The target is a cupin domain-containing protein from Halobacterium.

Target sequence: MTASETASHVVRRASDVEYETVDAADGMRKGVLLDDSDGAPNFAMRRFVLESGASVPEHTNEVEHEQYVLAGEYTVGIEGETYEVSAGDSLLVPAGAVHWYENDGDEEGAFICVVPNGDDSIELVE

Starting minibinder: MESIEELVDRMVEKALEKAKEGLLKFRFRFEGYVVNAVVRDLPDGSIRVVLRIYDEEDPDSDEFIEALVTVREEDGKLVTEPTISLAKDDNF

Predicted structure:
Amino acid sequence: MTASETASHVVRRASDVEYETVDAADGMRKGVLLDDSDGAPNFAMRRFVLESGASVPEHTNEVEHEQYVLAGEYTVGIEGETYEVSAGDSLLVPAGAVHWYENDGDEEGAFICVVPNGDDSIELVE
Amino acid sequence: MESIEELVDRMVEKALEKAKEGLLKFRFRFEGYVVNAVVRDLPDGSIRVVLRIYDEEDPDSDEFIEALVTVREEDGKLVTEPTISLAKDDNF
């Protein structure tokens, strides 16, 4: 008998998360907390760190980003509007929305970011 | 001798036609390219069209031409304001 579809659970300790510098930004680090390699087929959960003085340039993503602020106070630009955010705030950055971040404060900022694992674009047949 | 801006304009026209049919996030082939399109209504009544344009032989490249296009209606005519760049997906 094949034991297909047996889901395993994961508890990842904070100290086991490996962070990498985001090359396109200044002062941003990314840690993947859980994703499809862990058996989570629909979403990836990431934790980002915005170092004091961090600057993340304007960019877009092909999927929506749902964010929850864990620490610090920093600035987020979304489609020409500017917001100061702090721990406990939630954000939705839609697919295709132009956004950026700046942390001008003395404290590290951090947020959880959840994204879909796959691109849900409709393929057109021509 | 079509400019990149003229090519993007034609891609945007197709994207807007599909958006009128209710398709807001889609992928299509266009004259040797694969185009990923996202269309959003903005609060001020304009439309944002974002295109990621790939060579059809390498549609999963992490590098692409990106067109960020704002579309407005002025006097019954569509006016487009494109920003076109070579970009890379750093997944952030």
């Amino acid at each position: 008998m094949t034991a297909s579809e047996t889901a395993s659970h994961v508890v990842r300790r904070a100290s086991d998360v490996e962070y990498e510098t985001v090359d396109a930004a200044d002062g941003m680090r990314k840690g993947v907390l859980l994703d499809d390699s862990d058996g989570a087929p629909n979403f990836a959960m990431r934790r980002f760190v915005l170092e004091s003085g961090a600057s993340v340039p304007e960019h877009t993503n092909e999927v929506e980003h749902e964010q929850y602020v864990l620490a610090g106070e920093y600035t987020v630009g979304i489609e020409g509007e500017t917001y100061e955010v702090s721990a406990g705030d939630s954000l939705l950055v839609p697919a295709g929305a132009v956004h950026w971040y700046e942390n001008d404060g003395d404290e590290e900022g951090a947020f959880i970011c959840v994204v879909p694992n796959g691109d849900d674009s409709i393929e057109l047949v021509e | 001798m079509e400019s990149i801006e003229e090519l993007v304009d034609r891609m945007v026209e197709k994207a807007l036609e599909k958006a009128k049919e209710g398709l807001l996030k889609f992928r299509f082939r266009f004259e040797g390219y694969v185009v990923n399109a996202v269309v959003r209504d903005l609060p001020d009544g304009s439309i944002r069209v974002v295109l990621r344009i790939y060579d059809e032989e390498d549609p999963d490249s992490d590098e692409f031409i990106e067109a960020l296009v704002t579309v407005r209606e002025e006097d019954g005519k569509l006016v487009t304001e494109p920003t076109i760049s070579l970009a890379k997906d750093d997944n952030f």

Every structure and every verdict on binding here comes from a computed prediction, not a measurement.

## Variant 1: E66Q and F92I

We begin with two binder mutations, E66Q and F92I, which together are predicted to be beneficial. On the binder's fourth strand, Q66 keeps the glutamate's hydrogen bond to target T60 while shedding its charge. At the tip of the binder's tail, F92 lies against target V22, A24, M28, F48, V56 and H59; the smaller isoleucine lets go of A24 and V56 but holds the rest.

A compact, branched side chain may suit this largely hydrophobic pocket, though we cannot divide the credit between the mutations. Both carry forward in our running best, the incumbent.

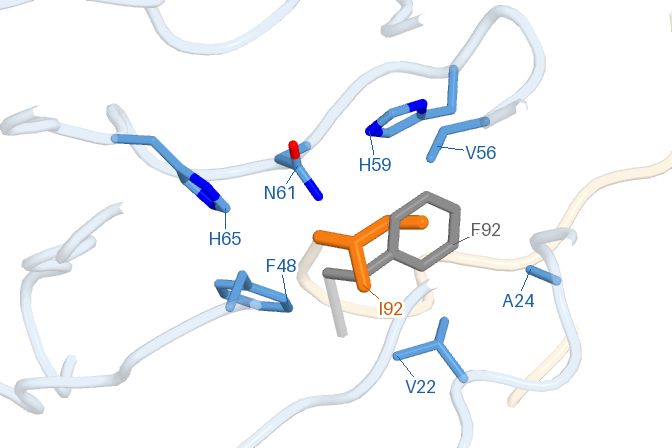
F92I among target V22, A24, F48, V56 and H59, with the old side chain gray, the new one orange and target residues blue. The close-ups each come from a single predicted structure, whose polar contacts are dashed; a bond that most other predictions lack is treated as absent in the text.

## Variant 2: D90F and N91E

Next come D90F and N91E, a pair predicted to be strongly deleterious. In the incumbent's tail, D90 rests against target A24, and the backbone of N91 hydrogen-bonds to target R46. The variant cannot be placed reliably on the target, so we have no new contacts to read. Enlarging both residues might crowd the tail, but either could be responsible.

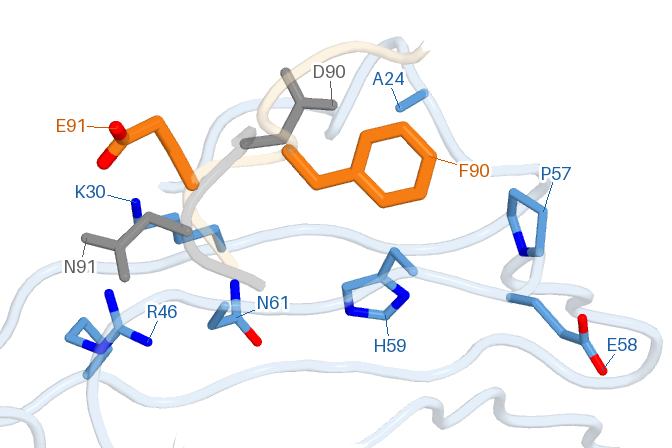
D90F and N91E, with target A24, K30, R46 and H59.

## Variant 3: F28Y

The prediction for F28Y is neutral, and the incumbent stays. Either ring, on the binder's first strand, leans on target L124. Elsewhere, binder R40 gains a packing contact with target E79, to no evident advantage. Tyrosine seems to preserve the useful aromatic surface while its hydroxyl adds little.

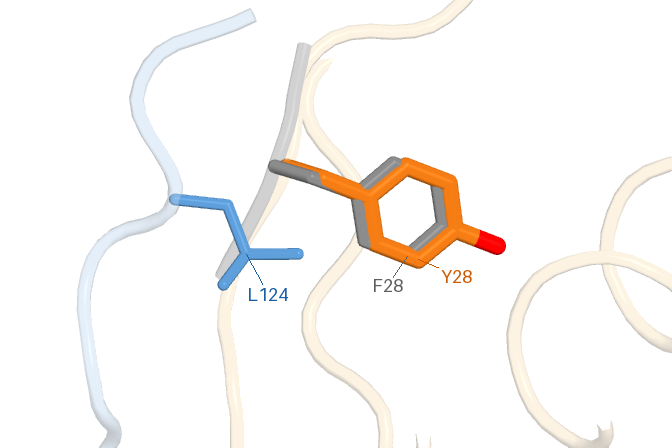
F28Y beside target L124.

## Variant 4: R27M and D89E

Combining R27M with D89E is predicted to be severely deleterious. Binder R27, also on the first strand, pairs its backbone with target I122 and L124, while its side chain lies along target E123 and forms a salt bridge with it. Binder D89, in the tail, has no lasting contact with the target.

No dependable model of the complex emerges. Methionine cannot make the salt bridge, so it is the natural suspect, but this pair does not isolate it.

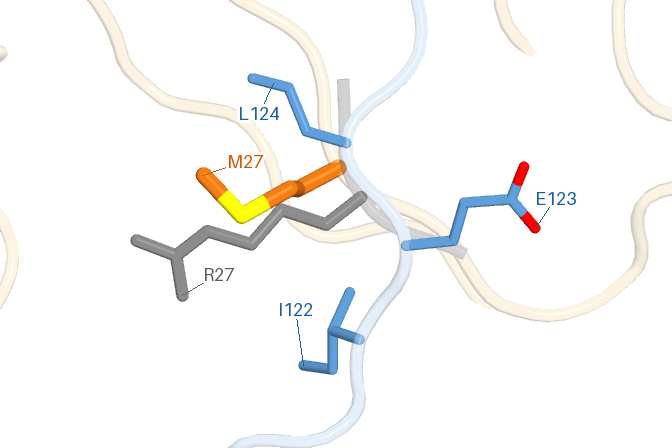
R27M alongside target I122, E123 and L124.

## Variant 5: F26N and I92D

With F26N and I92D, the predicted effect is strongly deleterious, and the binder's position becomes uncertain. In the incumbent, F26 on the first strand covers target I122 and L124, and I92 sits among target V22, M28, F48 and H59. Both mutations put polar groups where nonpolar surfaces meet. Stripping water from such groups is costly, so either might do the damage.

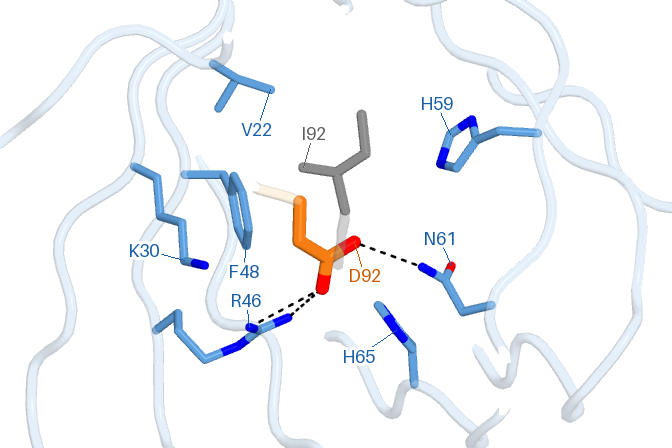
I92D with target V22, K30, R46, F48 and H59.

## Variant 6: R52K

R52K keeps the positive charge, yet is predicted to be highly deleterious. From the binder's third strand, R52 hydrogen-bonds to the backbone of target T60 and lies against target E62 in a salt bridge. With lysine, we get no trustworthy arrangement of the two proteins.

Charge alone therefore seems insufficient. Arginine reaches farther, and its flat guanidinium group spreads out its hydrogen-bond donors, which may let it serve both partners at once.

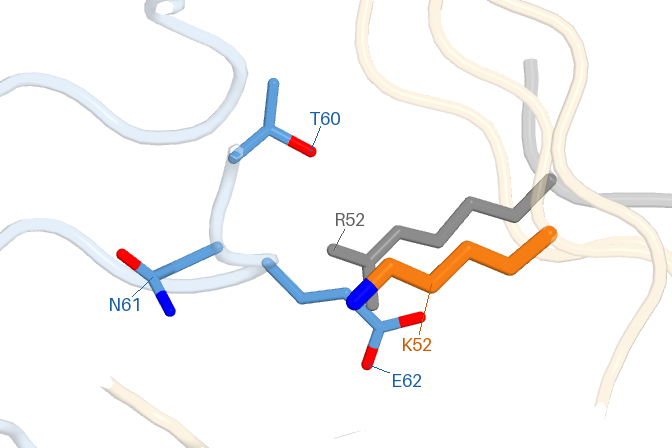
R52K near target T60, N61 and E62.

## Variant 7: N91D

N91D is predicted to be neutral. The asparagine's backbone hydrogen bond to target R46 gives way to one with target K30, and the aspartate forms salt bridges with both residues. Why is there no gain? Perhaps the attraction only repays the cost of partly removing the charged groups from water. We keep N91.

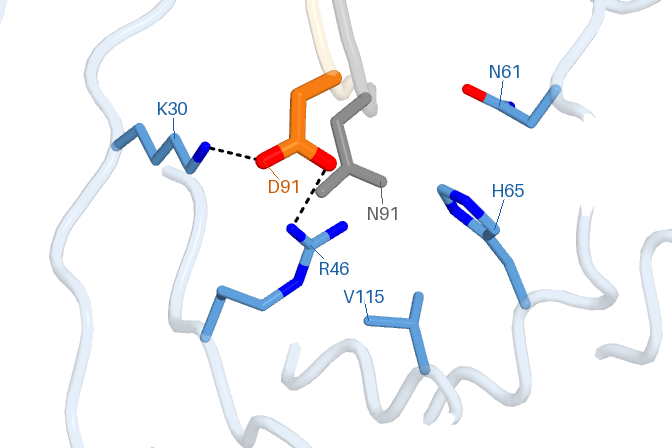
N91D with target K30, R46, N61 and H65.

## Variant 8: I92D

Taken alone, I92D is predicted to be strongly deleterious. A carboxylate replaces the hydrocarbon that touches target V22, M28, F48 and H59, and the binder has no convincing placement. This pocket probably cannot compensate for burying a negative charge. We now see that I92D suffices for an outcome like that of variant 5, although that does not clear F26N.

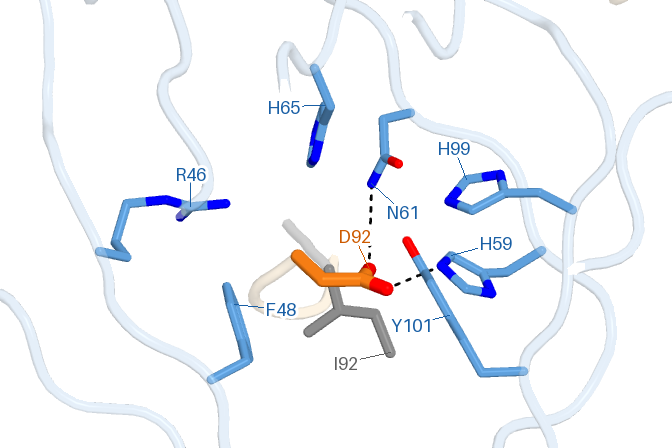
I92D amid target R46, F48, H59, H65, H99 and Y101.

## Variant 9: L68E

For L68E, the predicted outcome is deleterious. Leucine, on the binder's fourth strand, meets target V98, whereas glutamate finds no steady partner. Binder R52 also loses its hydrogen bond to the backbone of target T60, while binder R40 gains packing against target E79. A charge is a poor match for valine, and losing this small hydrophobic contact may loosen the nearby polar ones.

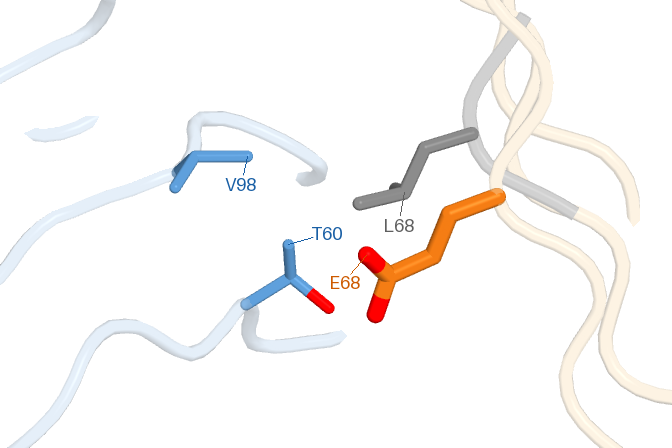
L68E with target T60 and V98.

## Variant 10: R27L

A large deleterious effect is predicted for R27L, with no reliable complex to inspect. Leucine could in principle keep the backbone hydrogen bonds to target I122 and L124, but it cannot replace arginine's salt bridge to target E123. Both variants with a nonpolar residue here fare badly, which suggests that the charged side chain helps hold the strand pairing in place.

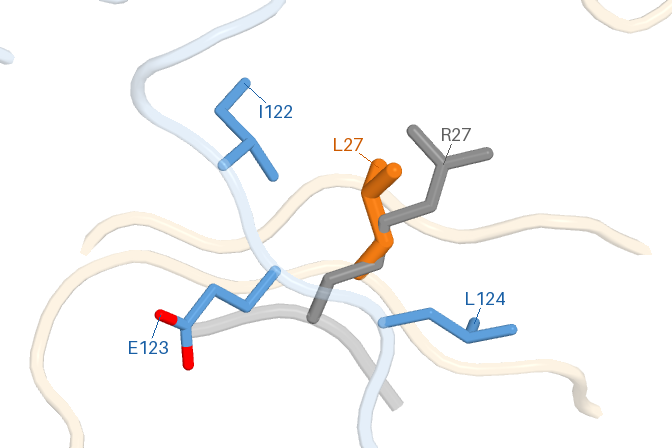
R27L opposite target I122, E123 and L124.

## Variant 11: N91Y

Back in the tail, N91Y is predicted to be severely deleterious. The incumbent's N91 bonds to target R46 through its backbone, and the variant's docking is unresolved, so the contacts do not explain the result. Size is one possibility: aspartate, about as small as asparagine, is tolerated, whereas a tyrosine ring may not fit.

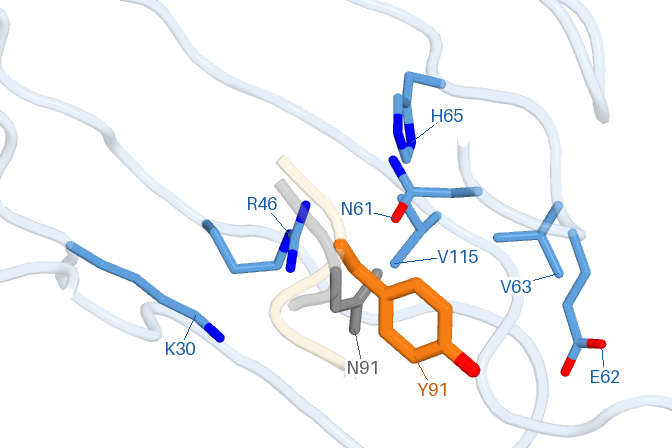
N91Y among target K30, R46, N61, E62 and H65.

## Variant 12: K14I and F26H

Together, K14I and F26H are predicted to be strongly deleterious. On the binder's helix, K14 forms a salt bridge with target E126, and isoleucine makes no consistent contact in its place. At binder position 26, histidine leaves target I122 and L124 for V125.

Binder K18 likewise moves from target L124 to V125, and binder K25 loses its salt bridges to target D119 and D120. The grip on the target's C-terminal segment appears to slip, though we cannot say which mutation causes it.

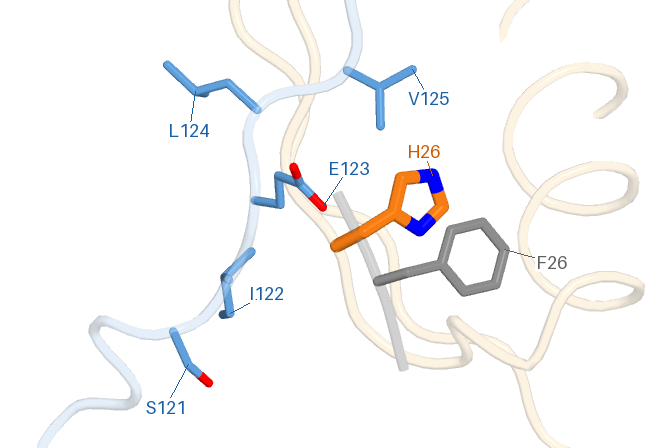
F26H along the target segment from S121 to V125.

## Variant 13: D90L

D90L is predicted to be beneficial. Where aspartate touches only target A24, leucine reaches target H59 as well. Farther away, binder R27 gains a salt bridge to target D119, and binder K25 loses a hydrogen bond to target S121.

Leucine plausibly extends the nonpolar patch around binder I92, covering an alanine methyl and a histidine ring better than a carboxylate can. D90L joins E66Q and F92I in the incumbent.

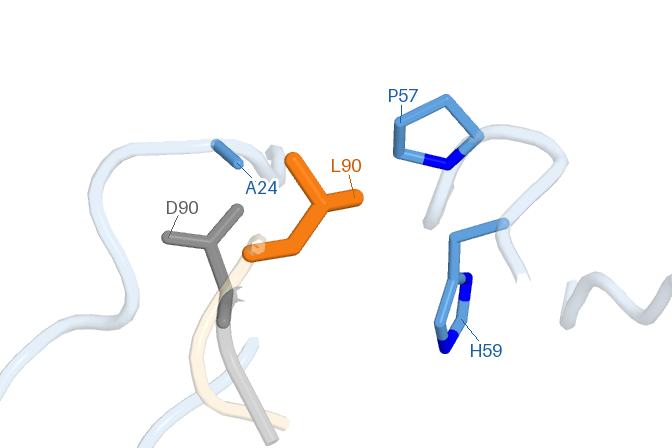
D90L beside target A24, P57 and H59.

## Variant 14: K14R and I92M

The pair K14R and I92M is predicted to be deleterious. Binder R14 retains the salt bridge to target E126. Binder M92 keeps isoleucine's partners, reaches target V56 and adds a backbone hydrogen bond to target R46.

These contacts do not account for the setback. Both new side chains may be costly to hold in position, but neither is tested alone. The incumbent keeps K14 and I92.

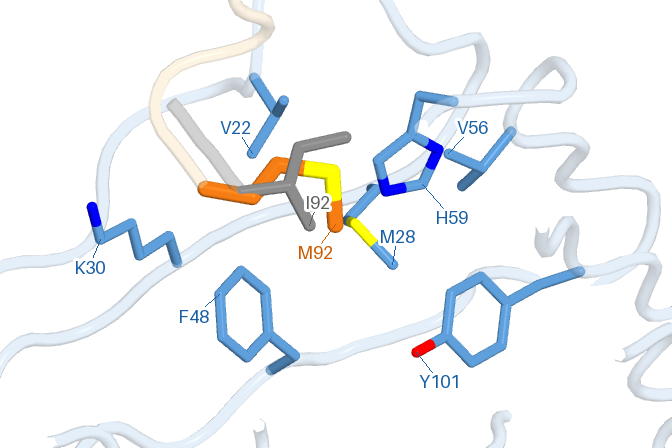
I92M with target V22, M28, F48, V56 and H59.

## Variant 15: V50S and Y54W

On the binder's third strand, V50S and Y54W are jointly predicted to be beneficial. Valine simply rests on target G96; serine stays in contact and adds a hydrogen bond to its backbone. Position 54 only grazes target E62, whether as tyrosine or tryptophan. Elsewhere, binder K25 regains its hydrogen bond to target S121, and target D119 trades its salt bridge with binder R27 for a hydrogen bond with binder N36.

Glycine leaves its backbone accessible to a small hydroxyl, so serine offers an appealing explanation, but tryptophan may contribute too. Both enter the incumbent.

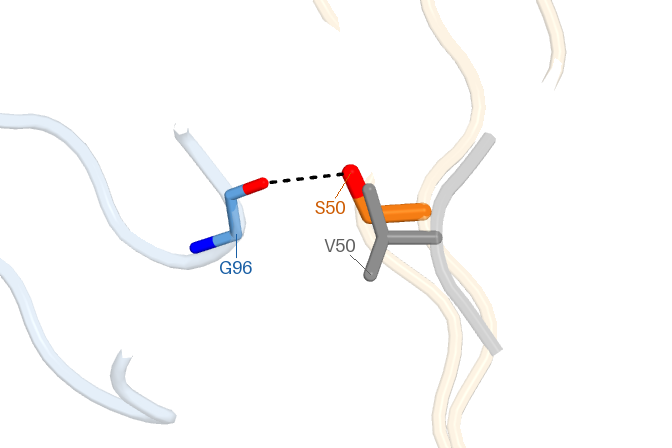
V50S next to target G96.

## Variant 16: N91D

On this updated incumbent, N91D is again predicted to be neutral and is not kept. The backbone hydrogen bond, now to target K30, persists, and aspartate adds a salt bridge to the same lysine. Binder R40 also settles against target E79. In both backgrounds, then, extra charge pairing here brings no clear predicted gain.

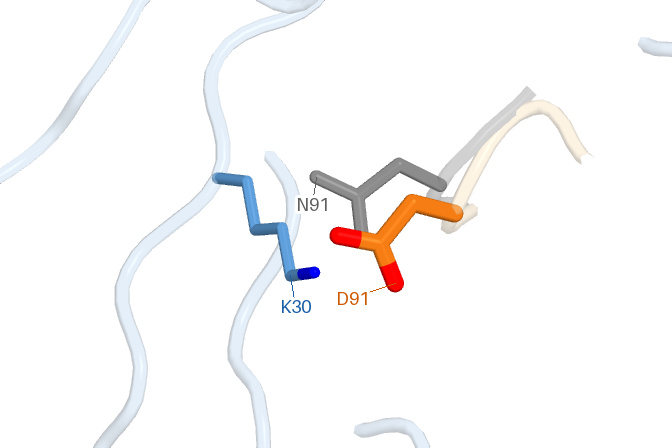
N91D beside target K30.

## Variant 17: R40Q

A deleterious outcome is predicted for R40Q. From the binder's second strand, arginine forms a salt bridge with target E79 and lies across target P94 and A97. The shorter, uncharged glutamine merely brushes target P94 and A95.

The effects spread. Binder K25 loses its hydrogen bonds to the backbones of target E62 and I122 and its packing with S121, touching target V63 instead. Binder R29 gains a salt bridge to target E123 and binder R48 meets target P94, apparently without making up the loss. R40 may help orient the whole sheet, and it stays.

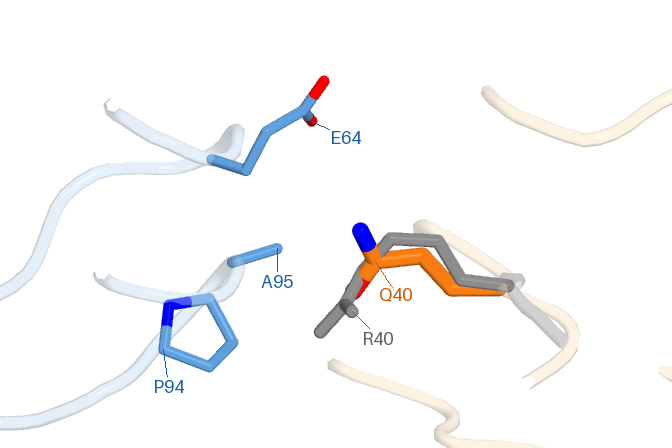
R40Q near target E64, P94 and A95, with the old binder superimposed on the new pose.

## Variant 18: L90D

L90D, which restores the starting residue, is predicted to be deleterious. Aspartate keeps the contact with target A24 but loses target H59. New packing of binder N36 against target E62, and of binder R40 against target E79, does not rescue it. This mirrors variant 13 and supports a preference for leucine over aspartate, so L90 stays.

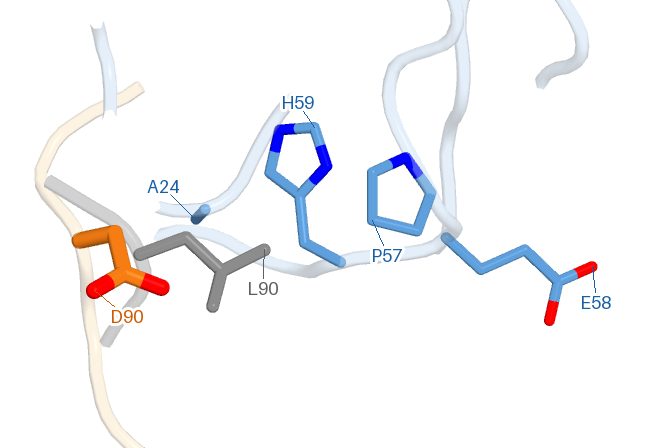
L90D with target A24, P57, E58 and H59.

## The resulting design

The overall best is variant 15, which carries V50S, Y54W, E66Q, D90L and F92I. It is predicted to be far better than the start, and its interface is modelled with confidence.

Final sequence: MESIEELVDRMVEKALEKAKEGLLKFRFRFEGYVVNAVVRDLPDGSIRVSLRIWDEEDPDSDEFIQALVTVREEDGKLVTEPTISLAKDLNI

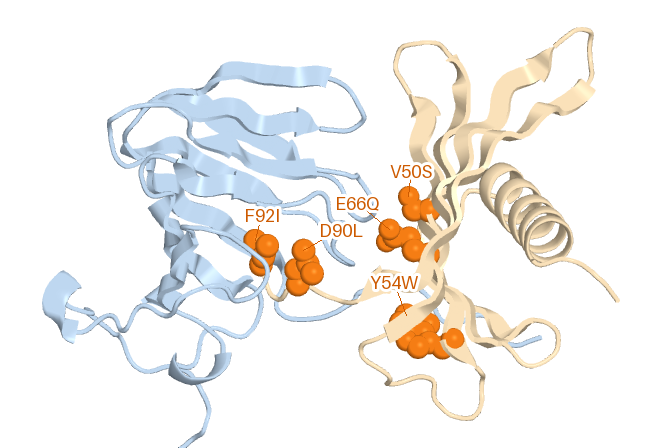
The whole final complex, with the target pale blue, the binder pale orange and side chains that differ from the start as orange spheres.

So what does this target want? The predictions favor a binder strand, positions 25 to 28, that pairs with the backbone of target I122 and L124. Aromatic residues at binder positions 26 and 28 cover those hydrophobic side chains, while the positive charges of binder K25, R27 and K14 meet target D119, D120, E123 and E126.

Across the sheet, they favor arginine at binder position 40 for target E79, and at 52 for target T60 and E62, where even lysine falls far short. Leucine at binder position 68 suits target V98. Serine at 50, facing target G96, is favored in company with binder W54.

In the binder's tail, the preference is for leucine at 90, a small asparagine or aspartate at 91, and a hydrophobic residue at 92, with isoleucine in the best combinations tried. The predictions argue against a negative charge at binder positions 68 or 92, a bulky ring at 91, and giving up the arginines at 27, 40 and 52.